Shaping a nanobody against the ribosomal silencing factor RsfS

A helical tyrosine, flanked by a phenylalanine and a cysteine, marks the binding site on RsfS from Candidatus Stercoripulliclostridium. Nearby leucines and tryptophans make the surface largely hydrophobic. All structures and binding effects described here are inferred by computation, and none has been observed experimentally.

The target sequence is: MEALALTELIYKVLDDKQGGDIEVVELGQSEIADYFVIATGKNFNHVRALAEEVEDKLAAQGVLATRREGLREGRWVVIDYDNVIVHIFSADTREFYCLEKLWKSRNTKSASDSKSE

The starting nanobody is: QVQLVESGGGLVQPGGSLRLSCAASGFTISKYWVNWYRQVPGQGLEWVTSISPEGNTAYADSVKGRFTVSRDNPKSTVSLQMNSLKPEDTGVYYCMAVNLYRPGDEHWGQGTQVTVSS

Predicted structure:
């Protein structure tokens, strides 16, 4: 599955599970990945639930993570799909690390945000 | 003996410059993103700047245009050039290196004092 299509699928899964402030970040010339998908959970249980839902839905389509870290603590979960890395934070942890500020953000939200502008 | 070590702090007059250094000891910083934070008297810890492994940078509005972060991966160091210093910049400056793939795999420096005063 192409990296952008994968980010769109992950975005939808997170959005359907009520993930907060979902951002798609295009890394450009990074050798780390092509995209980050970043979301916020309301509490540590919601962070874990978001991560598990992403893995479950993607596995149902034959897409398996190379690596998964941080699930137990539920403060910052990383799910590595090679070209796309998913970061699910609690709100205070997300603010502290400021991850998305380093790269140009690409928001994949749909039509409700309109687009004439 | 694996840690980050800050250096270069000191006392400087307003309008002066300092260059802080953050050196990795016992590990290679090249795969880590590095944040600088400061603890300003009377306030909590404030994010100052970040640099990615590839050299992409971001700055807090309060320091943009005055501070420049850079890295030298062969030397396992990150530097923070601070120009046009103001009394508001006084505080303890910490560098922190964090692994993008492993939450909790992070290294903190012990901090270096920067004092901007007449």
């Amino acid at each position: 599955m192409e990296a952008l299509a994968l980010t769109e699928l992950i975005y939808k899964v997170l959005d359907d599970k009520q993930g907060g402030d979902i951002e798609v970040v295009e890394l450009g010339q990074s050798e780390i990945a092509d995209y980050f998908v970043i979301a916020t959970g309301k509490n540590f249980n919601h962070v874990r639930a978001l991560a598990e839902e992403v893995e479950d839905k993607l596995a149902a389509q034959g897409v398996l993570a190379t690596r998964r870290e941080g699930l137990r603590e539920g403060r910052w979960v990383v799910i590595d799909y090679d070209n796309v890395i998913v970061h699910i934070f609690s709100a205070d942890t997300r603010e502290f690390y400021c991850l998305e500020k380093l790269w140009k953000s690409r928001n994949t939200k749909s039509a409700s945000d309109s687009k004439s502008e | 003996q694996v840690q980050l070590v800050e250096s270069g702090g000191g006392l400087v007059q307003p309008g002066g410059s300092l260059r802080l250094s953050c050196a990795a000891s016992g590990f290679t910083i090249s795969k880590y993103w590095v944040n600088w934070y400061r603890q300003v008297p009377g306030q909590g810890l404030e994010w100052v700047t970040s640099i990615s492994p590839e050299g992409n940078t971001a700055y807090a509005d309060s320091v943009k245009g005055r501070f420049t972060v850079s890295r030298d991966n062969p030397k396992s160091t990150v530097s923070l050039q601070m120009n046009s210093l103001k009394p508001e910049d006084t505080g303890v400056y910490y560098c922190m290196a964090v692994n993008l793939y492993r939450p909790g795999d992070e290294h903190w420096g012990q901090g270096t004092q920067v004092t901007v005063s007449s």

Numbering runs sequentially along each chain rather than following an antibody scheme. Initially, the binder's framework residues Tyr37, Trp47 and Trp108 rest against target Phe96, Cys98 and Lys101. CDR1 and CDR2 meet target Leu99, Leu102, Trp103 and Ile32, while CDR3 stretches from target Tyr97 to the strands bearing Trp76 and Val78. Each round makes one binder mutation in the current lead, beginning with this design.

Round 1 introduces N35D in CDR1, which underperforms the current lead in silico. Asn35 only grazes target Phe96 and Tyr97, and the aspartate variant cannot be placed reliably on the target. A negative charge may be costly so close to these aromatic rings.

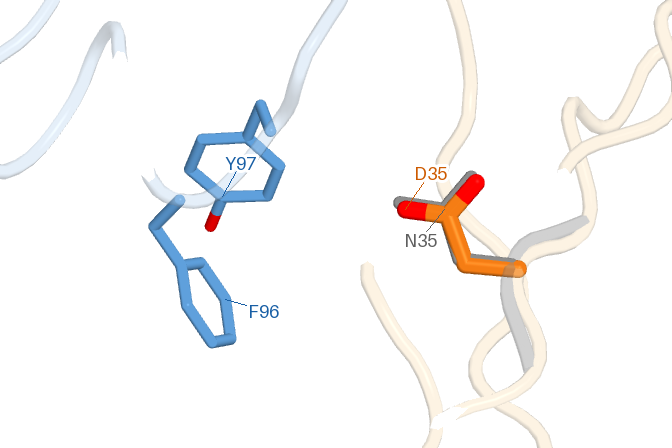
N35D overlaid on the earlier design's pose, with the old side chain in gray, the new one in orange and target Phe96 and Tyr97 in blue. These views use one predicted model apiece and draw its polar contacts as dashes; the text follows the consensus of the predictions, so the two can differ.

In round 2, P53W in CDR2 performs on a par with the current lead. Neither proline nor tryptophan holds a steady contact, so the large ring apparently goes unused. Elsewhere, the backbone of binder Tyr101 gains a hydrogen bond to target Arg67.

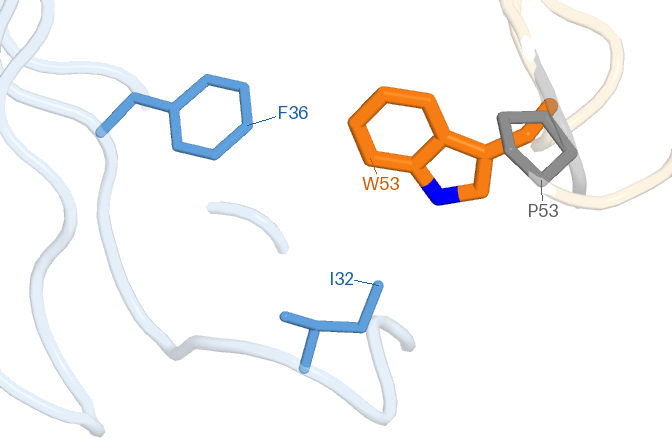
P53W with target Ile32 and Phe36.

Round 3, Y101W in CDR3, makes little difference in silico. Tryptophan keeps the tyrosine's packing against target Ile32 and Ile85 and also reaches Asp80, an acidic residue that probably offers a hydrophobic ring little.

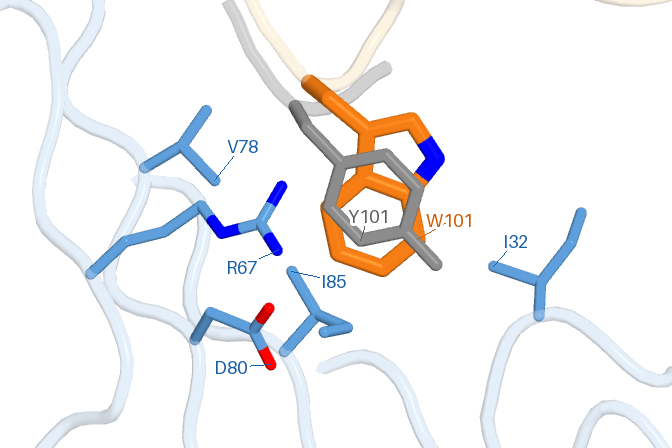
Y101W among target Ile32, Arg67, Val78, Asp80 and Ile85.

N35Y, in round 4, matches the current lead. Where asparagine made glancing contact, tyrosine packs against target Tyr97 and hydrogen-bonds to its backbone. Binder Arg102 gains a salt bridge to target Glu69 and binder Tyr101 a backbone hydrogen bond to target Arg67, but binder Ser50 loses target Leu102. Tolerance of so large a residue suggests that aspartate's problem is its charge.

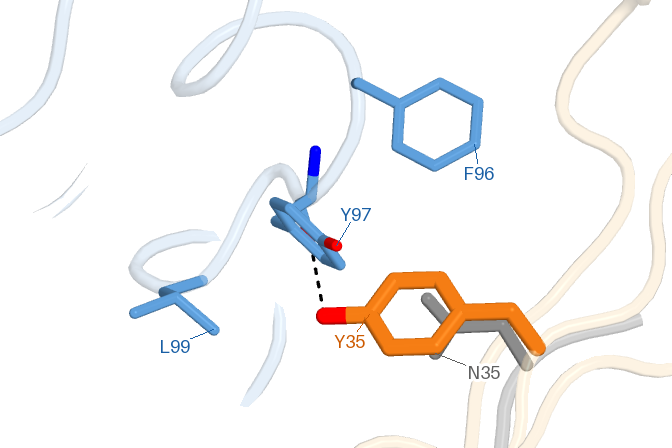
N35Y beside target Phe96, Tyr97 and Leu99.

Round 5 brings S52N to CDR2 and leaves predicted performance level. Serine packs against target Trp103, whereas asparagine leans on Leu102. Binder Asn56 and Thr57 pick up contacts with target Arg106 and Ser105, respectively, without net benefit.

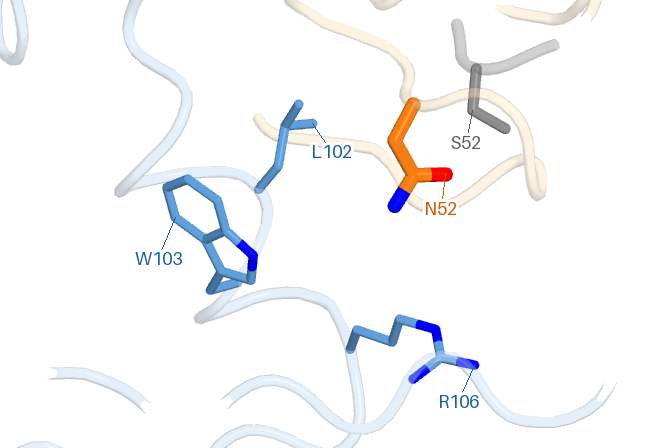
S52N near target Leu102, Trp103 and Arg106.

With P103A in CDR3, round 6 ends in a tie. Alanine retains proline's packing against target Glu69, Trp76 and Val78 and adds a backbone hydrogen bond to Glu69. CDR1 also gains contacts with target Ile32, Phe36 and Tyr97. The proline ring seems dispensable.

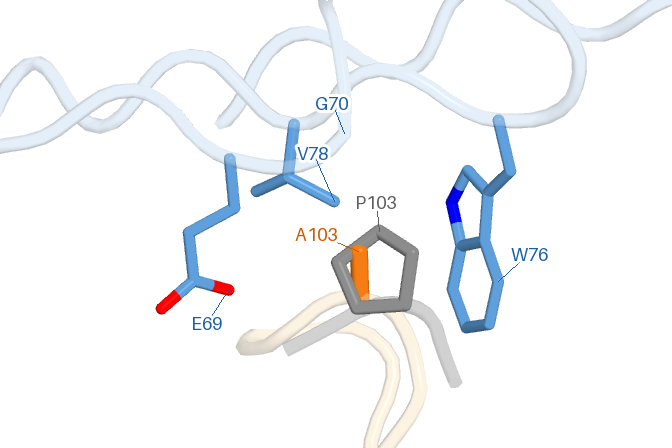
P103A against target Glu69, Gly70, Trp76 and Val78.

The round 7 mutation, N99S in CDR3, is neutral in silico. Both small polar residues merely brush target Trp76, which fits a minor role. A new hydrogen bond from binder Asn56 to target Arg106 brings no advantage.

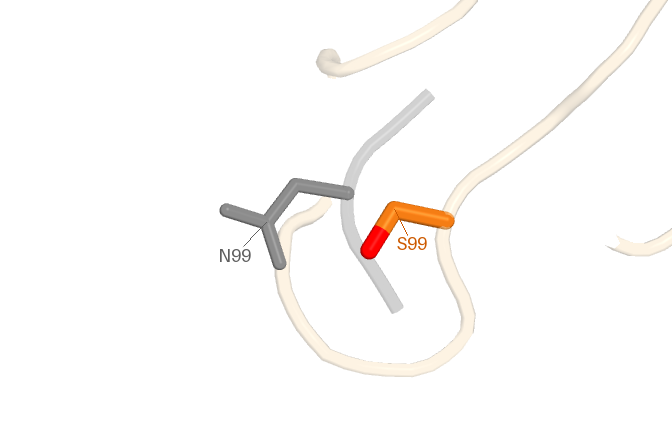
N99S, with no target residue near enough to be drawn.

In round 8, T57Y in CDR2 keeps pace with the current lead. Threonine scarcely reaches target Leu102, while tyrosine packs against Asn107 and bonds through its backbone to Ser105. These polar partners at the edge of the site may contribute little.

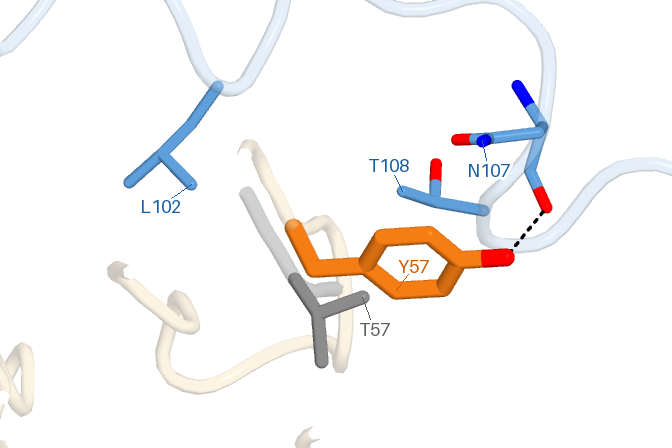
T57Y with target Leu102, Asn107 and Thr108.

Round 9 tests L100P in CDR3, again with no clear change. Leucine lightly touches target Phe36, Trp76, Val78, His87, Leu99 and Trp103, and proline keeps only the faint contacts with Trp76, Val78 and His87. Gains by binder Asn35 and Glu106 at target Tyr97, and by binder Asn56 at target Arg106, may compensate.

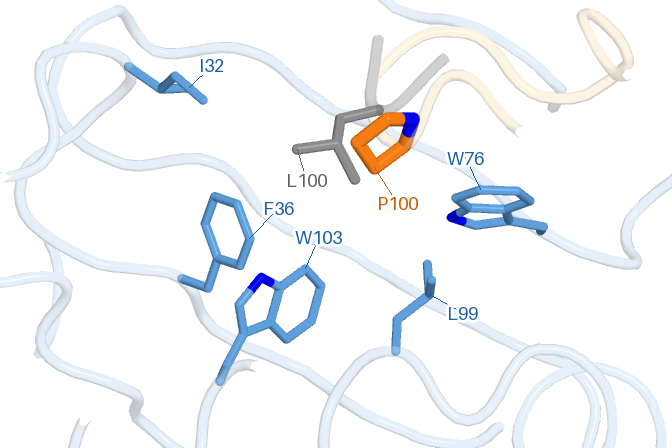
L100P amid target Ile32, Phe36, Trp76, Leu99 and Trp103.

Y101H neither outperforms nor underperforms the current lead in round 10. Histidine packs against target Ile32 and Ile85 as tyrosine does, although binder Ser50 slips off target Leu102. Ring size appears to matter little at this position.

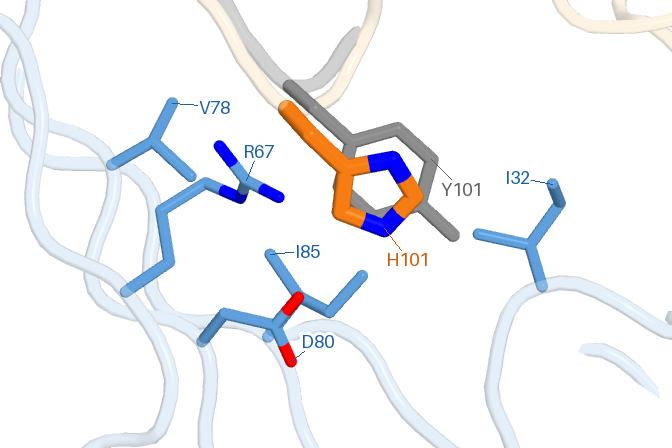
Y101H among target Ile32, Arg67, Val78, Asp80 and Ile85.

Round 11 makes I51L in CDR2, and the prediction hardly moves. Isoleucine's faint contact with target Leu102 disappears, as might be tolerated in a residue that does little at the interface.

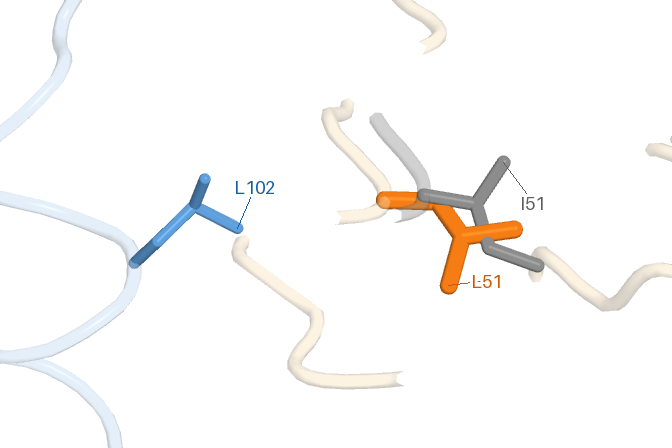
I51L near target Leu102.

In round 12, W33F in CDR1 outperforms in silico and becomes the current lead. Phenylalanine preserves tryptophan's packing against target Leu99 and Leu102 and adds Tyr97, while binder Asn35 hydrogen-bonds to that tyrosine's backbone. The smaller ring plausibly sits more snugly against the helix. The hydrogen bond alone is an unlikely explanation, since it also appears in neutral variants.

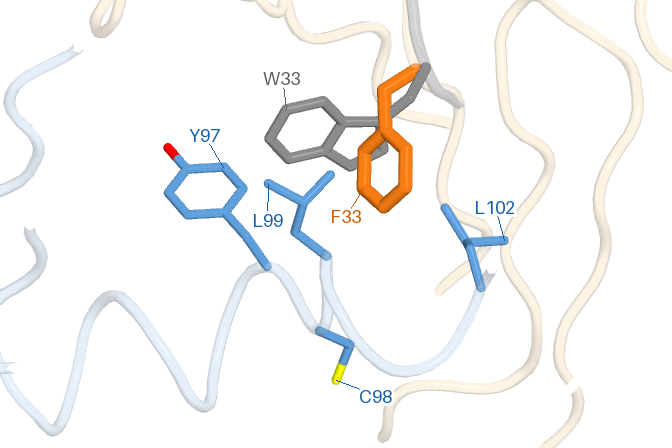
W33F with target Tyr97, Cys98, Leu99 and Leu102, the old binder overlaid on the new pose.

Round 13 adds A58K in CDR2, which underperforms by a wide margin in silico. Alanine packs against target Lys101 and Leu102, whereas the lysine variant yields no trustworthy pose. A long, positive side chain probably crowds this spot and may be repelled by the target's lysine.

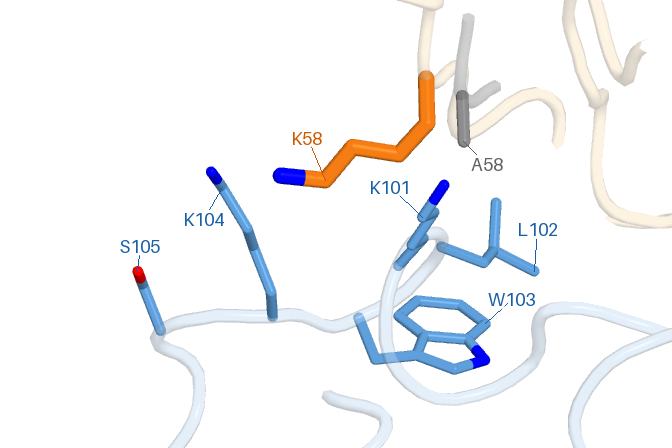
A58K beside target Lys101, Leu102, Trp103, Lys104 and Ser105.

S52G, in round 14, greatly outperforms the current lead in silico and replaces it. Glycine gives up serine's packing against target Trp103 and only skims Leu102. Meanwhile, binder Asn56 hydrogen-bonds to the backbone of target Leu102, and binder Arg102 packs against target Glu69. Removing the side chain may let CDR2 settle closer to the helix, which asparagine would not allow, though the contacts do not fully explain so large a gain.

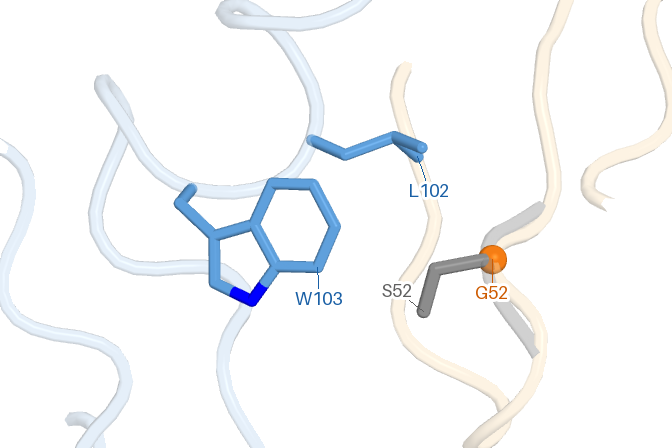
S52G facing target Leu102 and Trp103.

Round 15 shortens a CDR2 side chain with E54D, and the design underperforms sharply in silico. In the current lead, Glu54 hydrogen-bonds to target Ser30 and the backbone of Glu31, and packs against Ser30 and Ile32. Aspartate manages only weak contact with Ser30, Ile32 and Trp103. Since the charge is unchanged, lost reach is the likely cause.

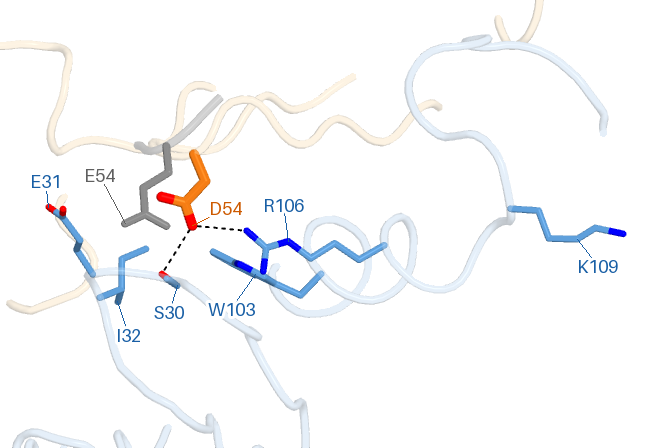
E54D with target Ser30, Glu31, Ile32 and Trp103.

In round 16, V98F in CDR3 outperforms in silico and is carried forward. Valine packs against target Trp76 and Tyr97, and phenylalanine extends this to Leu99, probably filling the hydrophobic space more completely. Its neighbors adjust: binder Phe33 trades target Trp76 for Trp103, binder Leu100 trades target Leu99 for Trp76 and His87, and binder Tyr101 leaves target Ile85.

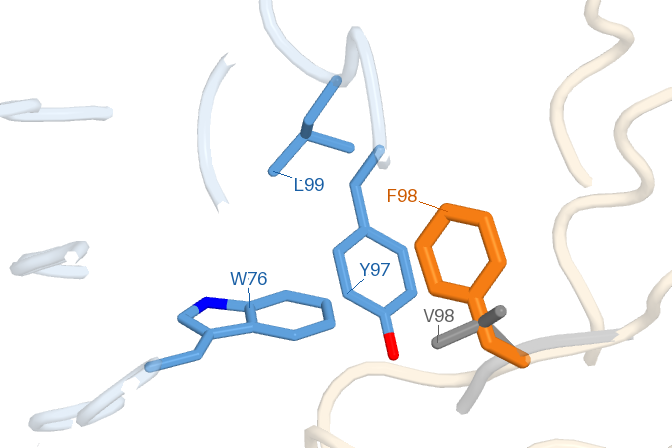
V98F among target Trp76, Tyr97 and Leu99.

Round 17, T57V, draws level with the current lead. Valine grazes target Leu102 as threonine does and also brushes Ser105. Together with the tyrosine result, this suggests that the threonine hydroxyl is unimportant.

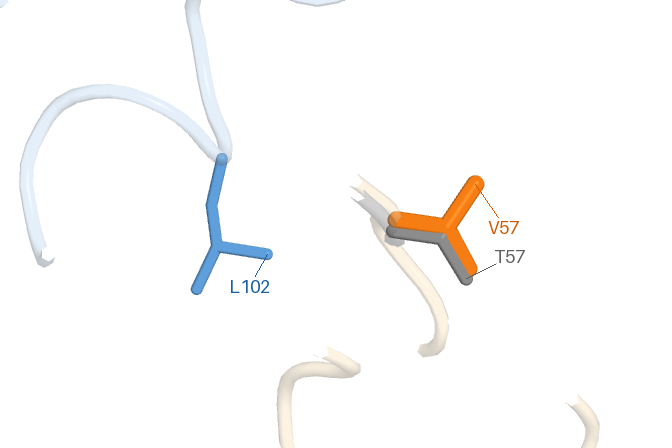
T57V near target Leu102.

N56D in CDR2 produces no clear shift in round 18. Aspartate still packs against target Leu102, but exchanges asparagine's hydrogen bond to that residue's backbone for one to Trp103. The two bonds may be of similar value, and asparagine stays.

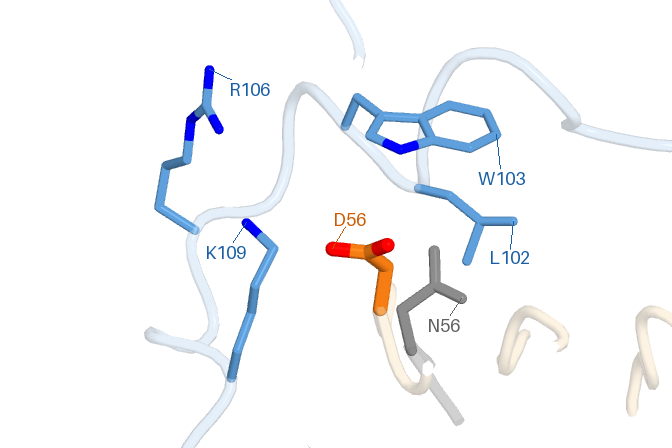
N56D with target Leu102, Trp103, Arg106 and Lys109.

The best design combines W33F, S52G and V98F. It far outperforms the starting nanobody in silico, and its interface is predicted with confidence.

Its sequence is: QVQLVESGGGLVQPGGSLRLSCAASGFTISKYFVNWYRQVPGQGLEWVTSIGPEGNTAYADSVKGRFTVSRDNPKSTVSLQMNSLKPEDTGVYYCMAFNLYRPGDEHWGQGTQVTVSS

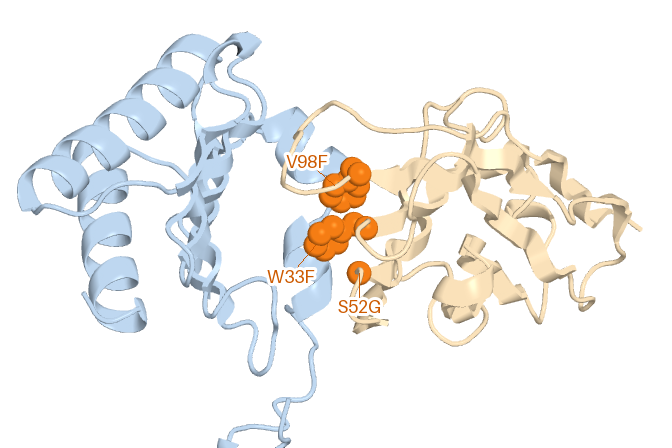
The final complex, with the target in pale blue, the binder in pale orange and side chains that differ from the start as orange spheres.

The predictions favor a binder that fits closely around the target's hydrophobic core. Phenylalanine at binder position 33 covers target Leu99, Leu102 and Trp103, and another at 98 meets Trp76, Tyr97 and Leu99. Binder Leu100 and Pro103 lie against the target's strands, while framework Tyr37, Trp47 and Trp108 hold the helical stretch from target Phe96 to Lys101. Hydrogen bonds surround this packing: binder Asn35 and Glu106 to target Tyr97, binder Tyr37 to the backbone of target Phe96, and binder Asn56 to the backbone of target Leu102.

In CDR2, the models prefer glycine at 52, the small alanine at 58 and a glutamate at 54 long enough to reach target Ser30 and Glu31. They disfavor aspartate at binder positions 35 and 54 and lysine at 58. The mutations tried at binder positions 51, 53, 56, 57, 99, 100, 101 and 103 change little, even when they add contacts, so predicted binding appears to depend more on a well-fitted core than on a wider footprint.